Mutating a nanobody against a cupin family protein

The target is a quercetin dioxygenase-like cupin family protein from Actinomycetes: MTSRSATGTGPAGRTAREADEARVLCDTRALAESPPLPGGVLWKLAESGRQLDANVVRLAPGDRITAHTETQLDVMLLVVSGDGVLGAGPADEPRPLTEGALAWLPHGAPRSITAGETGLTYVTVHPRRPGMRIGTRPGT

The starting nanobody, numbered sequentially rather than by an antibody scheme, is: DVQLQASGGGSVQAGGSLRLSCVASQNIASFIFMGWYRQVPGSQRERVALIVGRVAEYAGSVEGRFTISRDNAKNSIYLQMNNLKPEDSAVYYCRALSRNTYWGQGTQVTVSS

A model of the two together, with the target as the first chain:
């Protein structure tokens, strides 16, 4: 029972210990069924002490993430709903992204993502980005 | 089964224009993407233009000169080719992808200098 003082319990409160337990974080299919909105991040993993980052992202019809390269982090991408195309460069054949597709986006590999007619909703998971530090350094 | 019918090829002088059409036997909204490819004898087919939903992409060699468009009501895509050059001479093929990939028959484009 040492955690009571170490967890810094607030008034009446929920404690950091609840944040450390396994739990369901969201229903990605329910997020994908939200009313039509401009694209964007629908949900983001925000747990303190996390070793991973995860996002649920929607690309509306007509949206595209232009070609880019993540140089440090491997990324897994899971399509929740809709369809689209994964590109790796102008010379590469486009790869379809459909519901249930699990894509491997290794560091150093250029890629683009284009939404199809009904849009595209997907989850990304990757290691937490290096450079987080205690005391928060602005501008980095 | 899906059939794609490409048309609109022909002969034109350098600097001229042509418009290619590709008519599908089914609703083109059901395809993940459609596109235009071209092939010169002895070479592999190269992608010229792609349309994914509402977004178009082009090969660098044709960007600014070619425009892909779609008309869902006519189950068609088009390739408007302006400022044509002799190196654009090729057989042009339309492509559609859903569960399977489908190719139209080719239409010849010949550009004289």
């Amino acid at each position: 029972m040492t955690s009571r003082s170490a967890t810094g319990t607030g008034p009446a409160g929920r404690t950091a210990r609840e944040a450390d337990e396994a739990r369901v974080l969201c229903d990605t299919r329910a997020l994908a069924e939200s009313p039509p909105l401009p694209g964007g991040v629908l949900w983001k993993l925000a747990e303190s002490g996390r070793q991973l980052d995860a996002n649920v992202v929607r690309l509306a019809p007509g949206d595209r993430i232009t070609a880019h390269t993540e140089t440090q982090l491997d990324v897994m991408l899971l399509v929740v709903s809709g369809d689209g195309v994964l590109g790796a460069g102008p010379a590469d054949e486009p790869r379809p992204l459909t519901e249930g597709a699990l894509a491997w986006l290794p560091h150093g590999a250029p890629r683009s993502i284009t939404a199809g007619e009904t849009g595209l909703t997907y989850v990304t998971v990757h290691p937490r980005r290096p450079g987080m530090r205690i005391g928060t350094r602005p501008g980095t | 089964d899906v059939q794609l019918q490409a048309s609109g090829g022909g002969s034109v002088q350098a600097g001229g224009s042509l418009r290619l059409s590709c008519v599908a036997s089914q609703n083109i909204a059901s395809f993940i993407f459609m596109g235009w490819y071209r092939q010169v004898p002895g070479s592999q087919r190269e992608r010229v233009a792609l349309i994914v939903g509402r977004v178009a992409e082009y090969a660098g060699s044709v960007e600014g000169r070619f425009t892909i468009s779609r008309d869902n009501a006519k189950n068609s895509i088009y390739l408007q080719m302006n400022n044509l050059k002799p190196e654009d001479s090729a057989v042009y093929y339309c492509r559609a992808l859903s569960r399977n990939t489908y190719w139209g028959q080719g239409t010849q484009v010949t550009v004289s200098s």

All structures and outcomes here are computed predictions, untested by experiment.

Design 1 takes the starting nanobody as its template. What does V52->F + R54->Y + R95->Q do in CDR2 and CDR3?

Prediction: It underperforms badly in silico, with no reliable pose. In the template, V52 rests against target V85 and T114, while R54 and R95 form salt bridges with target E117 and E93. Added bulk, lost charge or both could be responsible.

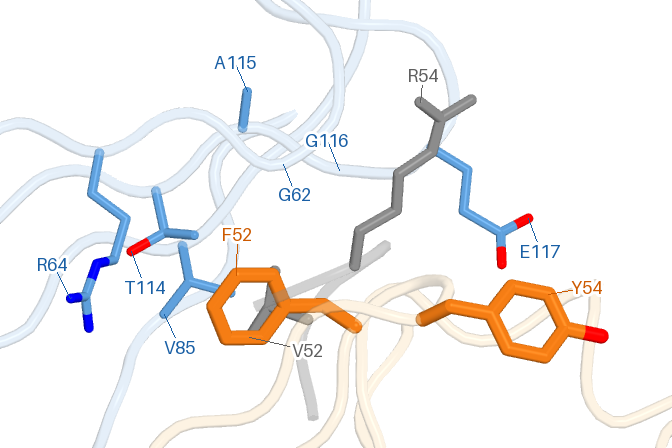
V52->F and R54->Y near target V85, T114 and E117, with old side chains gray, new ones orange and target residues blue. The close-ups each come from a single predicted structure, whose polar contacts are dashed; the discussion ignores those that don't recur across predictions.

How does design 2, with L50->S in CDR2, compare?

Prediction: Computed binding goes up, and this becomes the template. L50 lay against target P94, whereas the small, polar serine makes no lasting contact. Nanobody L97 now reaches P94, though F33 loses target V85. These contacts do not clearly explain the gain.

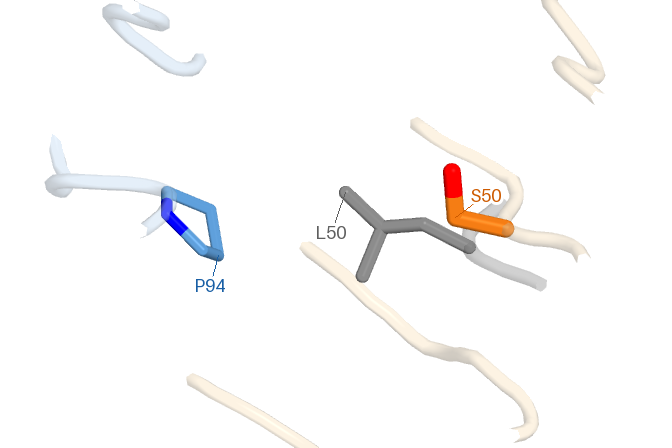
L50->S beside target P94.

Design 3 reverses a CDR2 charge with E57->R. What follows?

Prediction: Predicted affinity is essentially unchanged, and the template stays. The salt bridge to target R64 gives way to contact between like charges. A new hydrogen bond from nanobody R47 to the backbone of target D92 may compensate, and the bridge appears dispensable here.

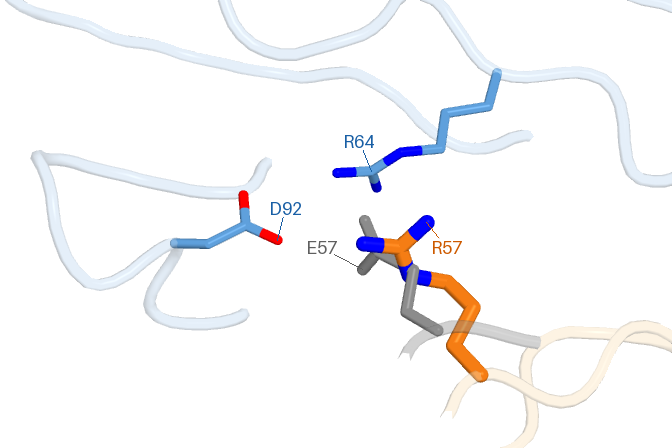
E57->R with target R64 and D92.

What happens in design 4, with V52->L + V55->R in CDR2 + L97->F in CDR3?

Prediction: The combination is computed to be highly unfavorable, and its placement is uncertain. The valines had covered target G62, R64, V85 and T114, and L97 touched target P94. All the replacements are larger, so crowding is plausible, but none can be singled out.

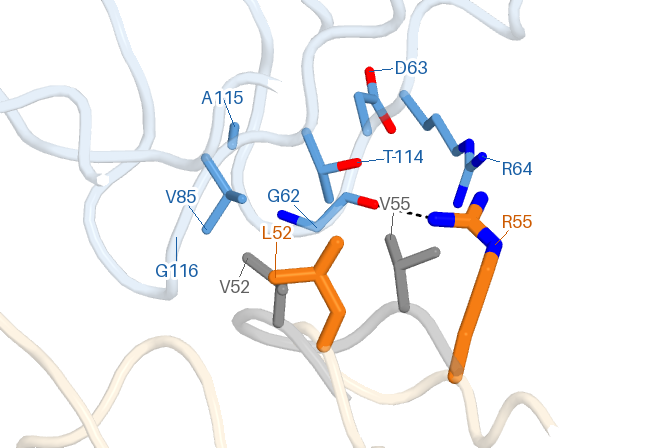
V52->L and V55->R near target G62, R64, V85 and T114.

Design 5 spans the CDRs with I32->S + E57->W + R95->H. How does it fare?

Prediction: Predicted affinity decreases sharply, leaving no trustworthy pose. The mutations remove the isoleucine that lay on target D83 and G84, along with the charges paired with target R64 and E93. Their separate costs are unknown.

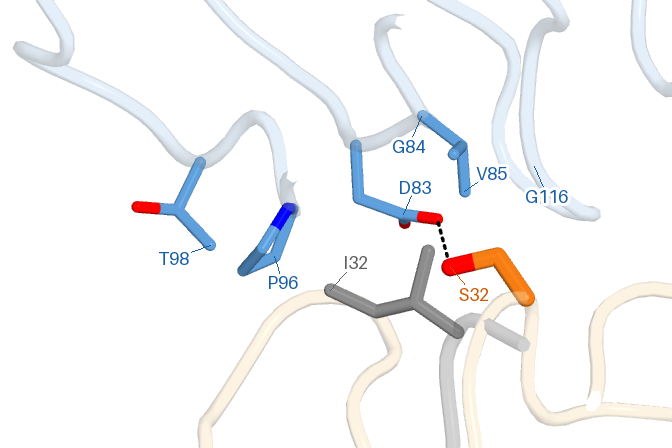
I32->S near target D83, G84 and V85.

What does R95->E in CDR3 do alone, in design 6?

Prediction: It is predicted to destabilize the complex severely, and no dependable pose emerges. Nanobody R95 paired with target E93 and leaned on P94. Glutamate would bring a negative charge to an acidic loop, so repulsion probably compounds the loss of the salt bridge.

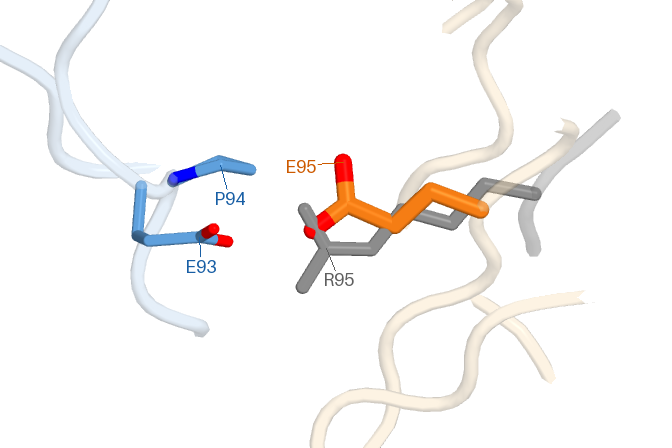
R95->E beside target E93 and P94.

Design 7 puts a charge in CDR2 with V52->D. What is the effect?

Prediction: Computed binding goes down steeply. The pose shifts, with aspartate forming a salt bridge to target R64 and a hydrogen bond to T114. However, valine's packing against target V85 and T114 disappears, and nanobody V55 loses target G62 and T114. The new polar contacts seem a poor substitute for a close nonpolar fit.

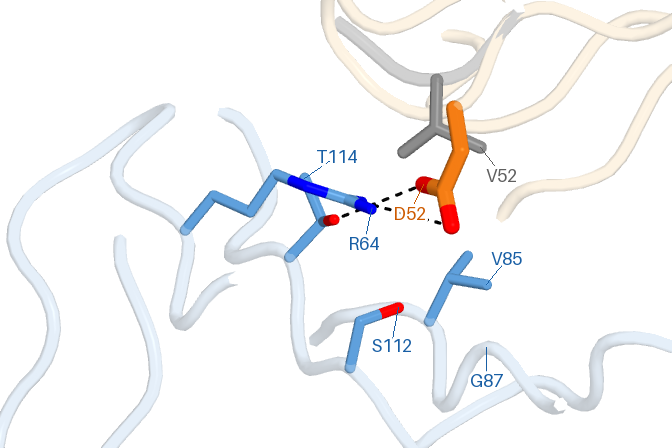
V52->D near target R64, V85 and T114, with the old binder laid onto the new pose.

Where does design 8, with F33->L + R54->N + R95->V across the CDRs, stand?

Prediction: It performs about level with the template in silico and is not kept. The salt bridges to target E117 and E93 vanish, but in a shifted pose L33 covers target V85 and P94, and framework Y37 engages target D92 and E93. This rearrangement may offset the losses, so arginine at nanobody position 95 is not indispensable.

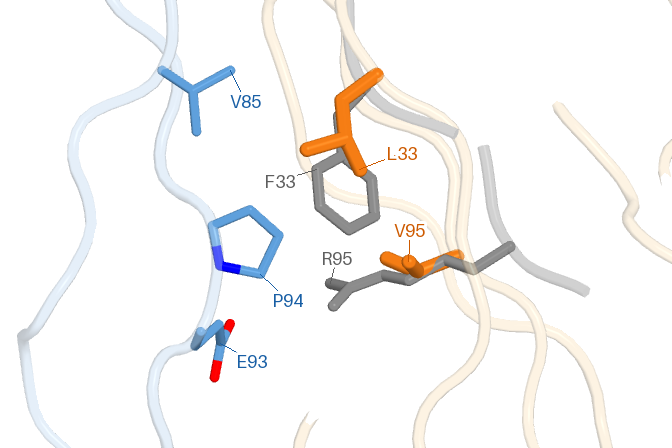
F33->L and R95->V with target V85, E93 and P94.

What comes of F33->N in CDR1 + G53->A + R54->F in CDR2, in design 9?

Prediction: The set is computed to be very unfavorable, with no convincing placement. F33 had lain on target P94, G53 grazed target A115 to E117, and R54 paired with E117. Since design 8 managed without R54, losing nonpolar cover at position 33 is a reasonable but unproven cause.

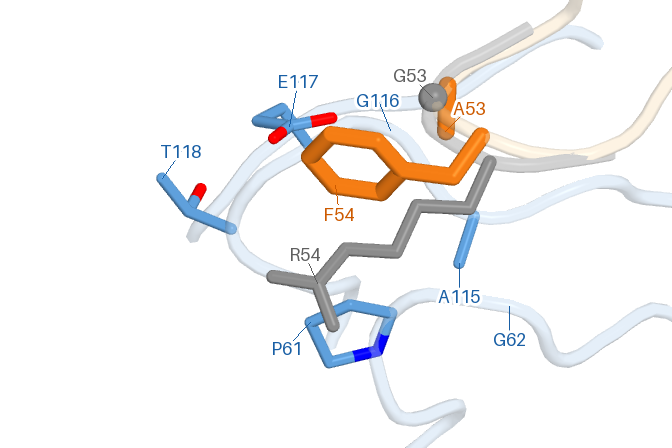
R54->F and G53->A near target P61, G62 and E117, with the variant laid onto the earlier design's pose.

Design 10 combines A29->L in CDR1 + G53->H + E57->D in CDR2. How does it compare?

Prediction: Predicted affinity increases, and all three mutations enter the template. L29 reaches target E117, which alanine did not. Where glycine only skimmed the surface, H53 settles against target P61, G62 and E117 and hydrogen-bonds to E117. D57 keeps the salt bridge with target R64. Fuller coverage of these loops may explain the gain, though no mutation is isolated.

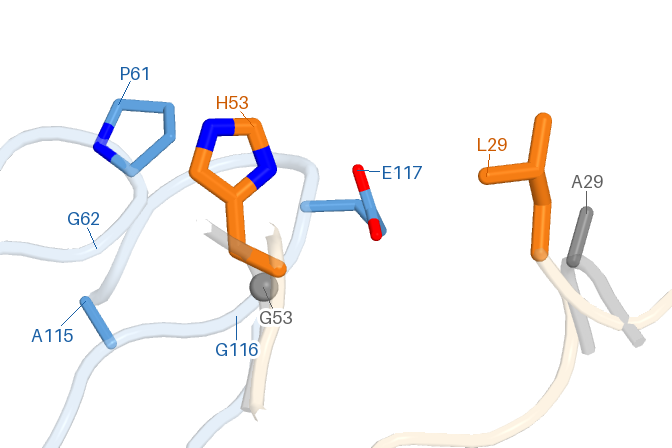
G53->H and A29->L near target P61, G62 and E117.

What does design 11 do with S50->L in CDR2 + L97->Y + N100->G in CDR3?

Prediction: It outperforms the template in silico and replaces it. The restored L50 returns to target P94. Y97 lies on target P96, where leucine touched both prolines, and aromatic rings often pack well on proline. Position 100 makes no lasting contact before or after. Given design 2, the value of L50 may depend on its neighbors.

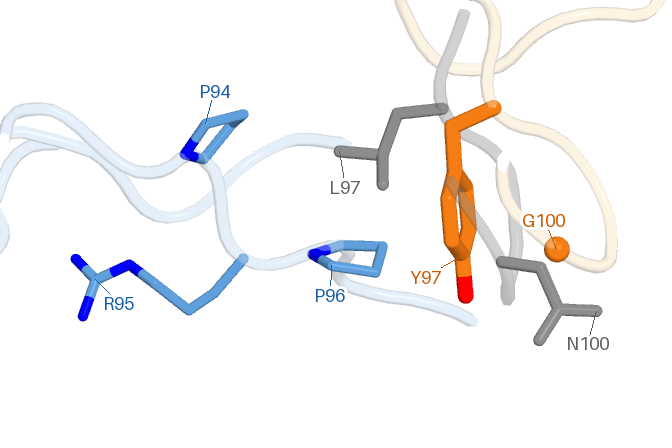
L97->Y and N100->G near target P94, R95 and P96.

Design 12 makes one CDR2 mutation, H53->Q. What changes?

Prediction: Computed binding holds steady, and the template keeps histidine. Glutamine still meets target P61, G62 and E117 and adds G116, but lacks the hydrogen bond to E117. That bond therefore seems optional.

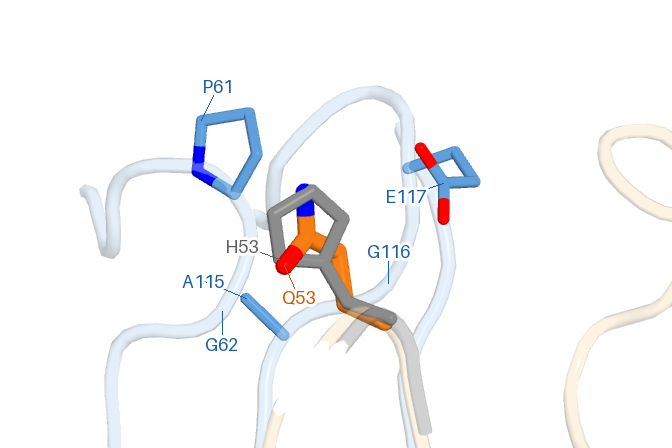
H53->Q with target P61, G62, G116 and E117.

How does design 13 fare with V52->M + D57->E in CDR2 + Y97->H in CDR3?

Prediction: It is predicted to destabilize the complex greatly, and its pose is unresolved. The replaced residues contacted target V85 and T114, R64, and P96, respectively. Glutamate served at position 57 in earlier templates, so suspicion falls more on the longer methionine or the loss of tyrosine.

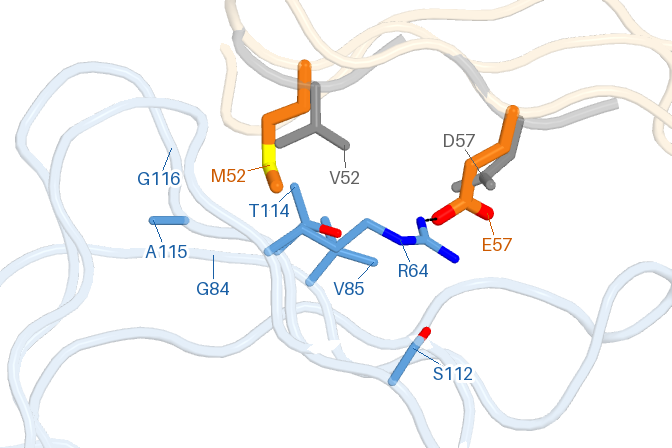
V52->M and D57->E near target R64, V85 and T114.

Design 14 shrinks side chains with H53->A + R54->T in CDR2 + T101->S in CDR3. What results?

Prediction: Predicted affinity scarcely moves, so the template stands. A53 touches target G116 and E117 but gives up P61, G62 and the hydrogen bond. Positions 54 and 101 have no stable target contact in either design. Histidine's extra reach is apparently not required.

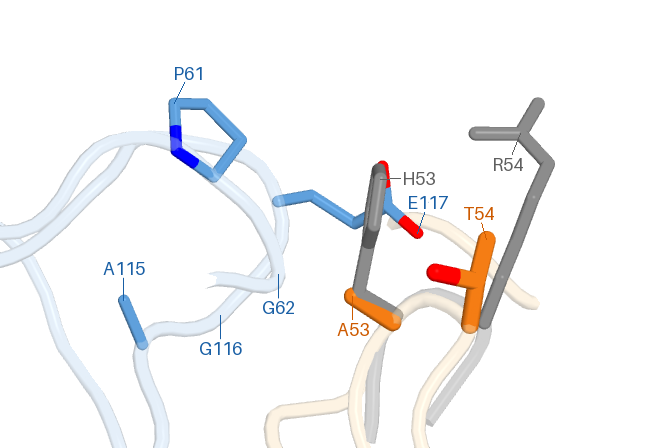
H53->A and R54->T near target P61, G116 and E117.

What is the effect of H53->S + A56->P in CDR2 + Y97->L in CDR3, in design 15?

Prediction: Computed binding goes down heavily. S53 loses target P61 and G62 but keeps the hydrogen bond to E117, P56 grazes target R64 as alanine did, and L97 still meets target P96. These modest changes hardly explain the drop. Proline may strain the backbone, or leucine may cover P96 less well.

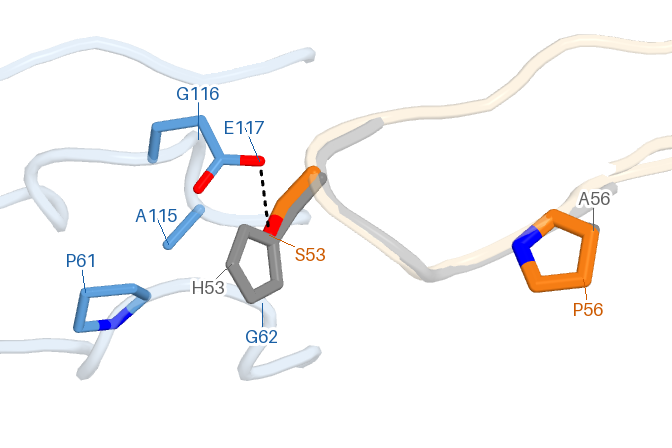
H53->S and A56->P with target P61, G62, G116 and E117.

Design 16 carries F33->G + D57->N + Y97->F, one in each CDR. How does it compare?

Prediction: It underperforms by a wide margin in silico. Glycine abandons target V85 and P94, although F97 spreads onto both while keeping P96. Neutral N57 loses the salt bridge to target R64, and nanobody R47 loses its bridge to target D92. As design 3 tolerated losing the R64 bridge, the missing side chain at position 33 may matter more.

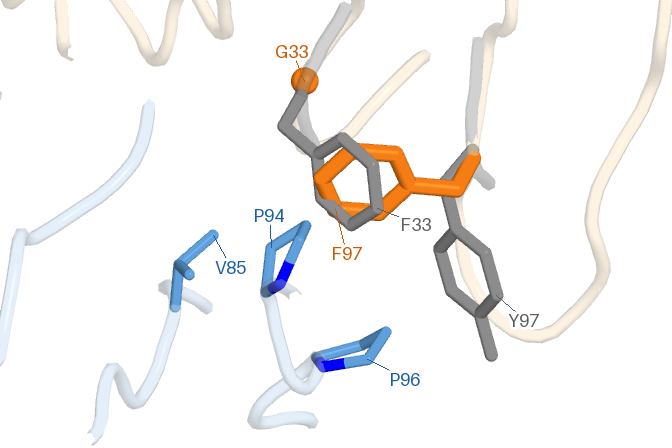
Y97->F and F33->G near target V85, P94 and P96.

What does I32->D + L50->F + Y97->N, also spread over the CDRs, do in design 17?

Prediction: Predicted affinity decreases drastically, with no credible pose. I32 lay on target D83 and G84, L50 on target P94, and Y97 on target P96. Aspartate could repel D83, phenylalanine could crowd P94, and asparagine offers P96 little nonpolar surface, but these effects cannot be separated.

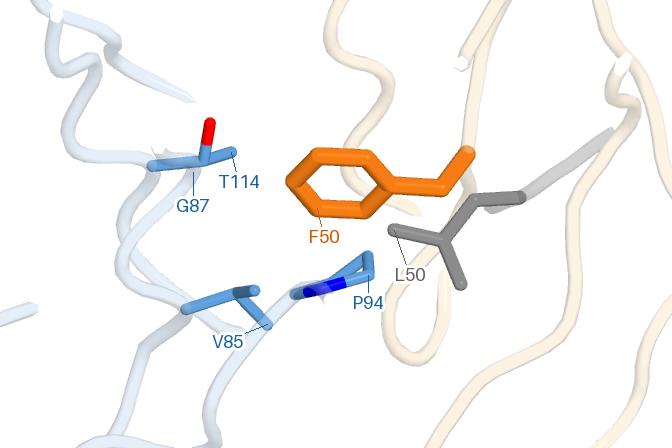
L50->F near target V85, P94 and T114.

The best overall is design 11, which far outperforms the starting nanobody in silico and has a confidently modelled interface. It differs from the start by A29->L + G53->H + E57->D + L97->Y + N100->G.

Its sequence is: DVQLQASGGGSVQAGGSLRLSCVASQNILSFIFMGWYRQVPGSQRERVALIVHRVADYAGSVEGRFTISRDNAKNSIYLQMNNLKPEDSAVYYCRAYSRGTYWGQGTQVTVSS

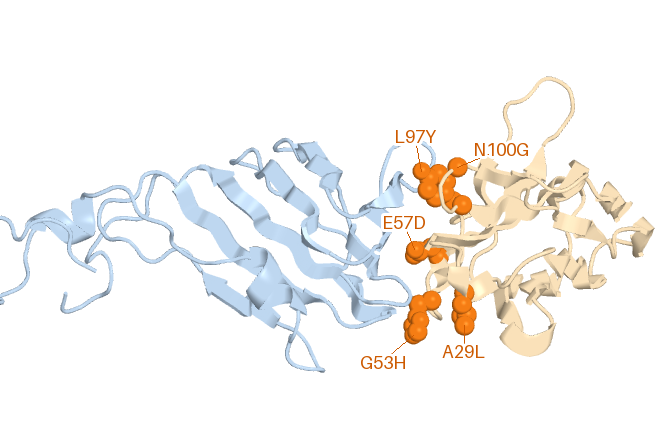
The final complex, with the target pale blue, the binder pale orange and side chains that differ from the start as orange spheres.

For this target, the predictions favor nonpolar cover over the strands and nearby prolines. That means compact V52 and V55 around target T114, I32 on target D83 and G84, phenylalanine or perhaps leucine at 33 on target V85 and P94, and Y97 on target P96. Most of this evidence comes from combined mutations. Position 50 accepts leucine or serine, depending on context.

Around this patch, the favored design matches charges, with nanobody R95 at target E93, R47 at target D92, R70 at target E117, and D57 at target R64, although position 57 tolerated arginine. L29 and H53 add contact with target E117, and position 53 also accepts glutamine or alanine.

The clearest things to avoid are acidic residues at nanobody positions 52 and 95, each strongly unfavorable on its own in the predictions. Larger residues at 52, small or polar ones at 32 and 33, and replacements for Y97 are also suspect, having appeared only in combinations computed to be much worse.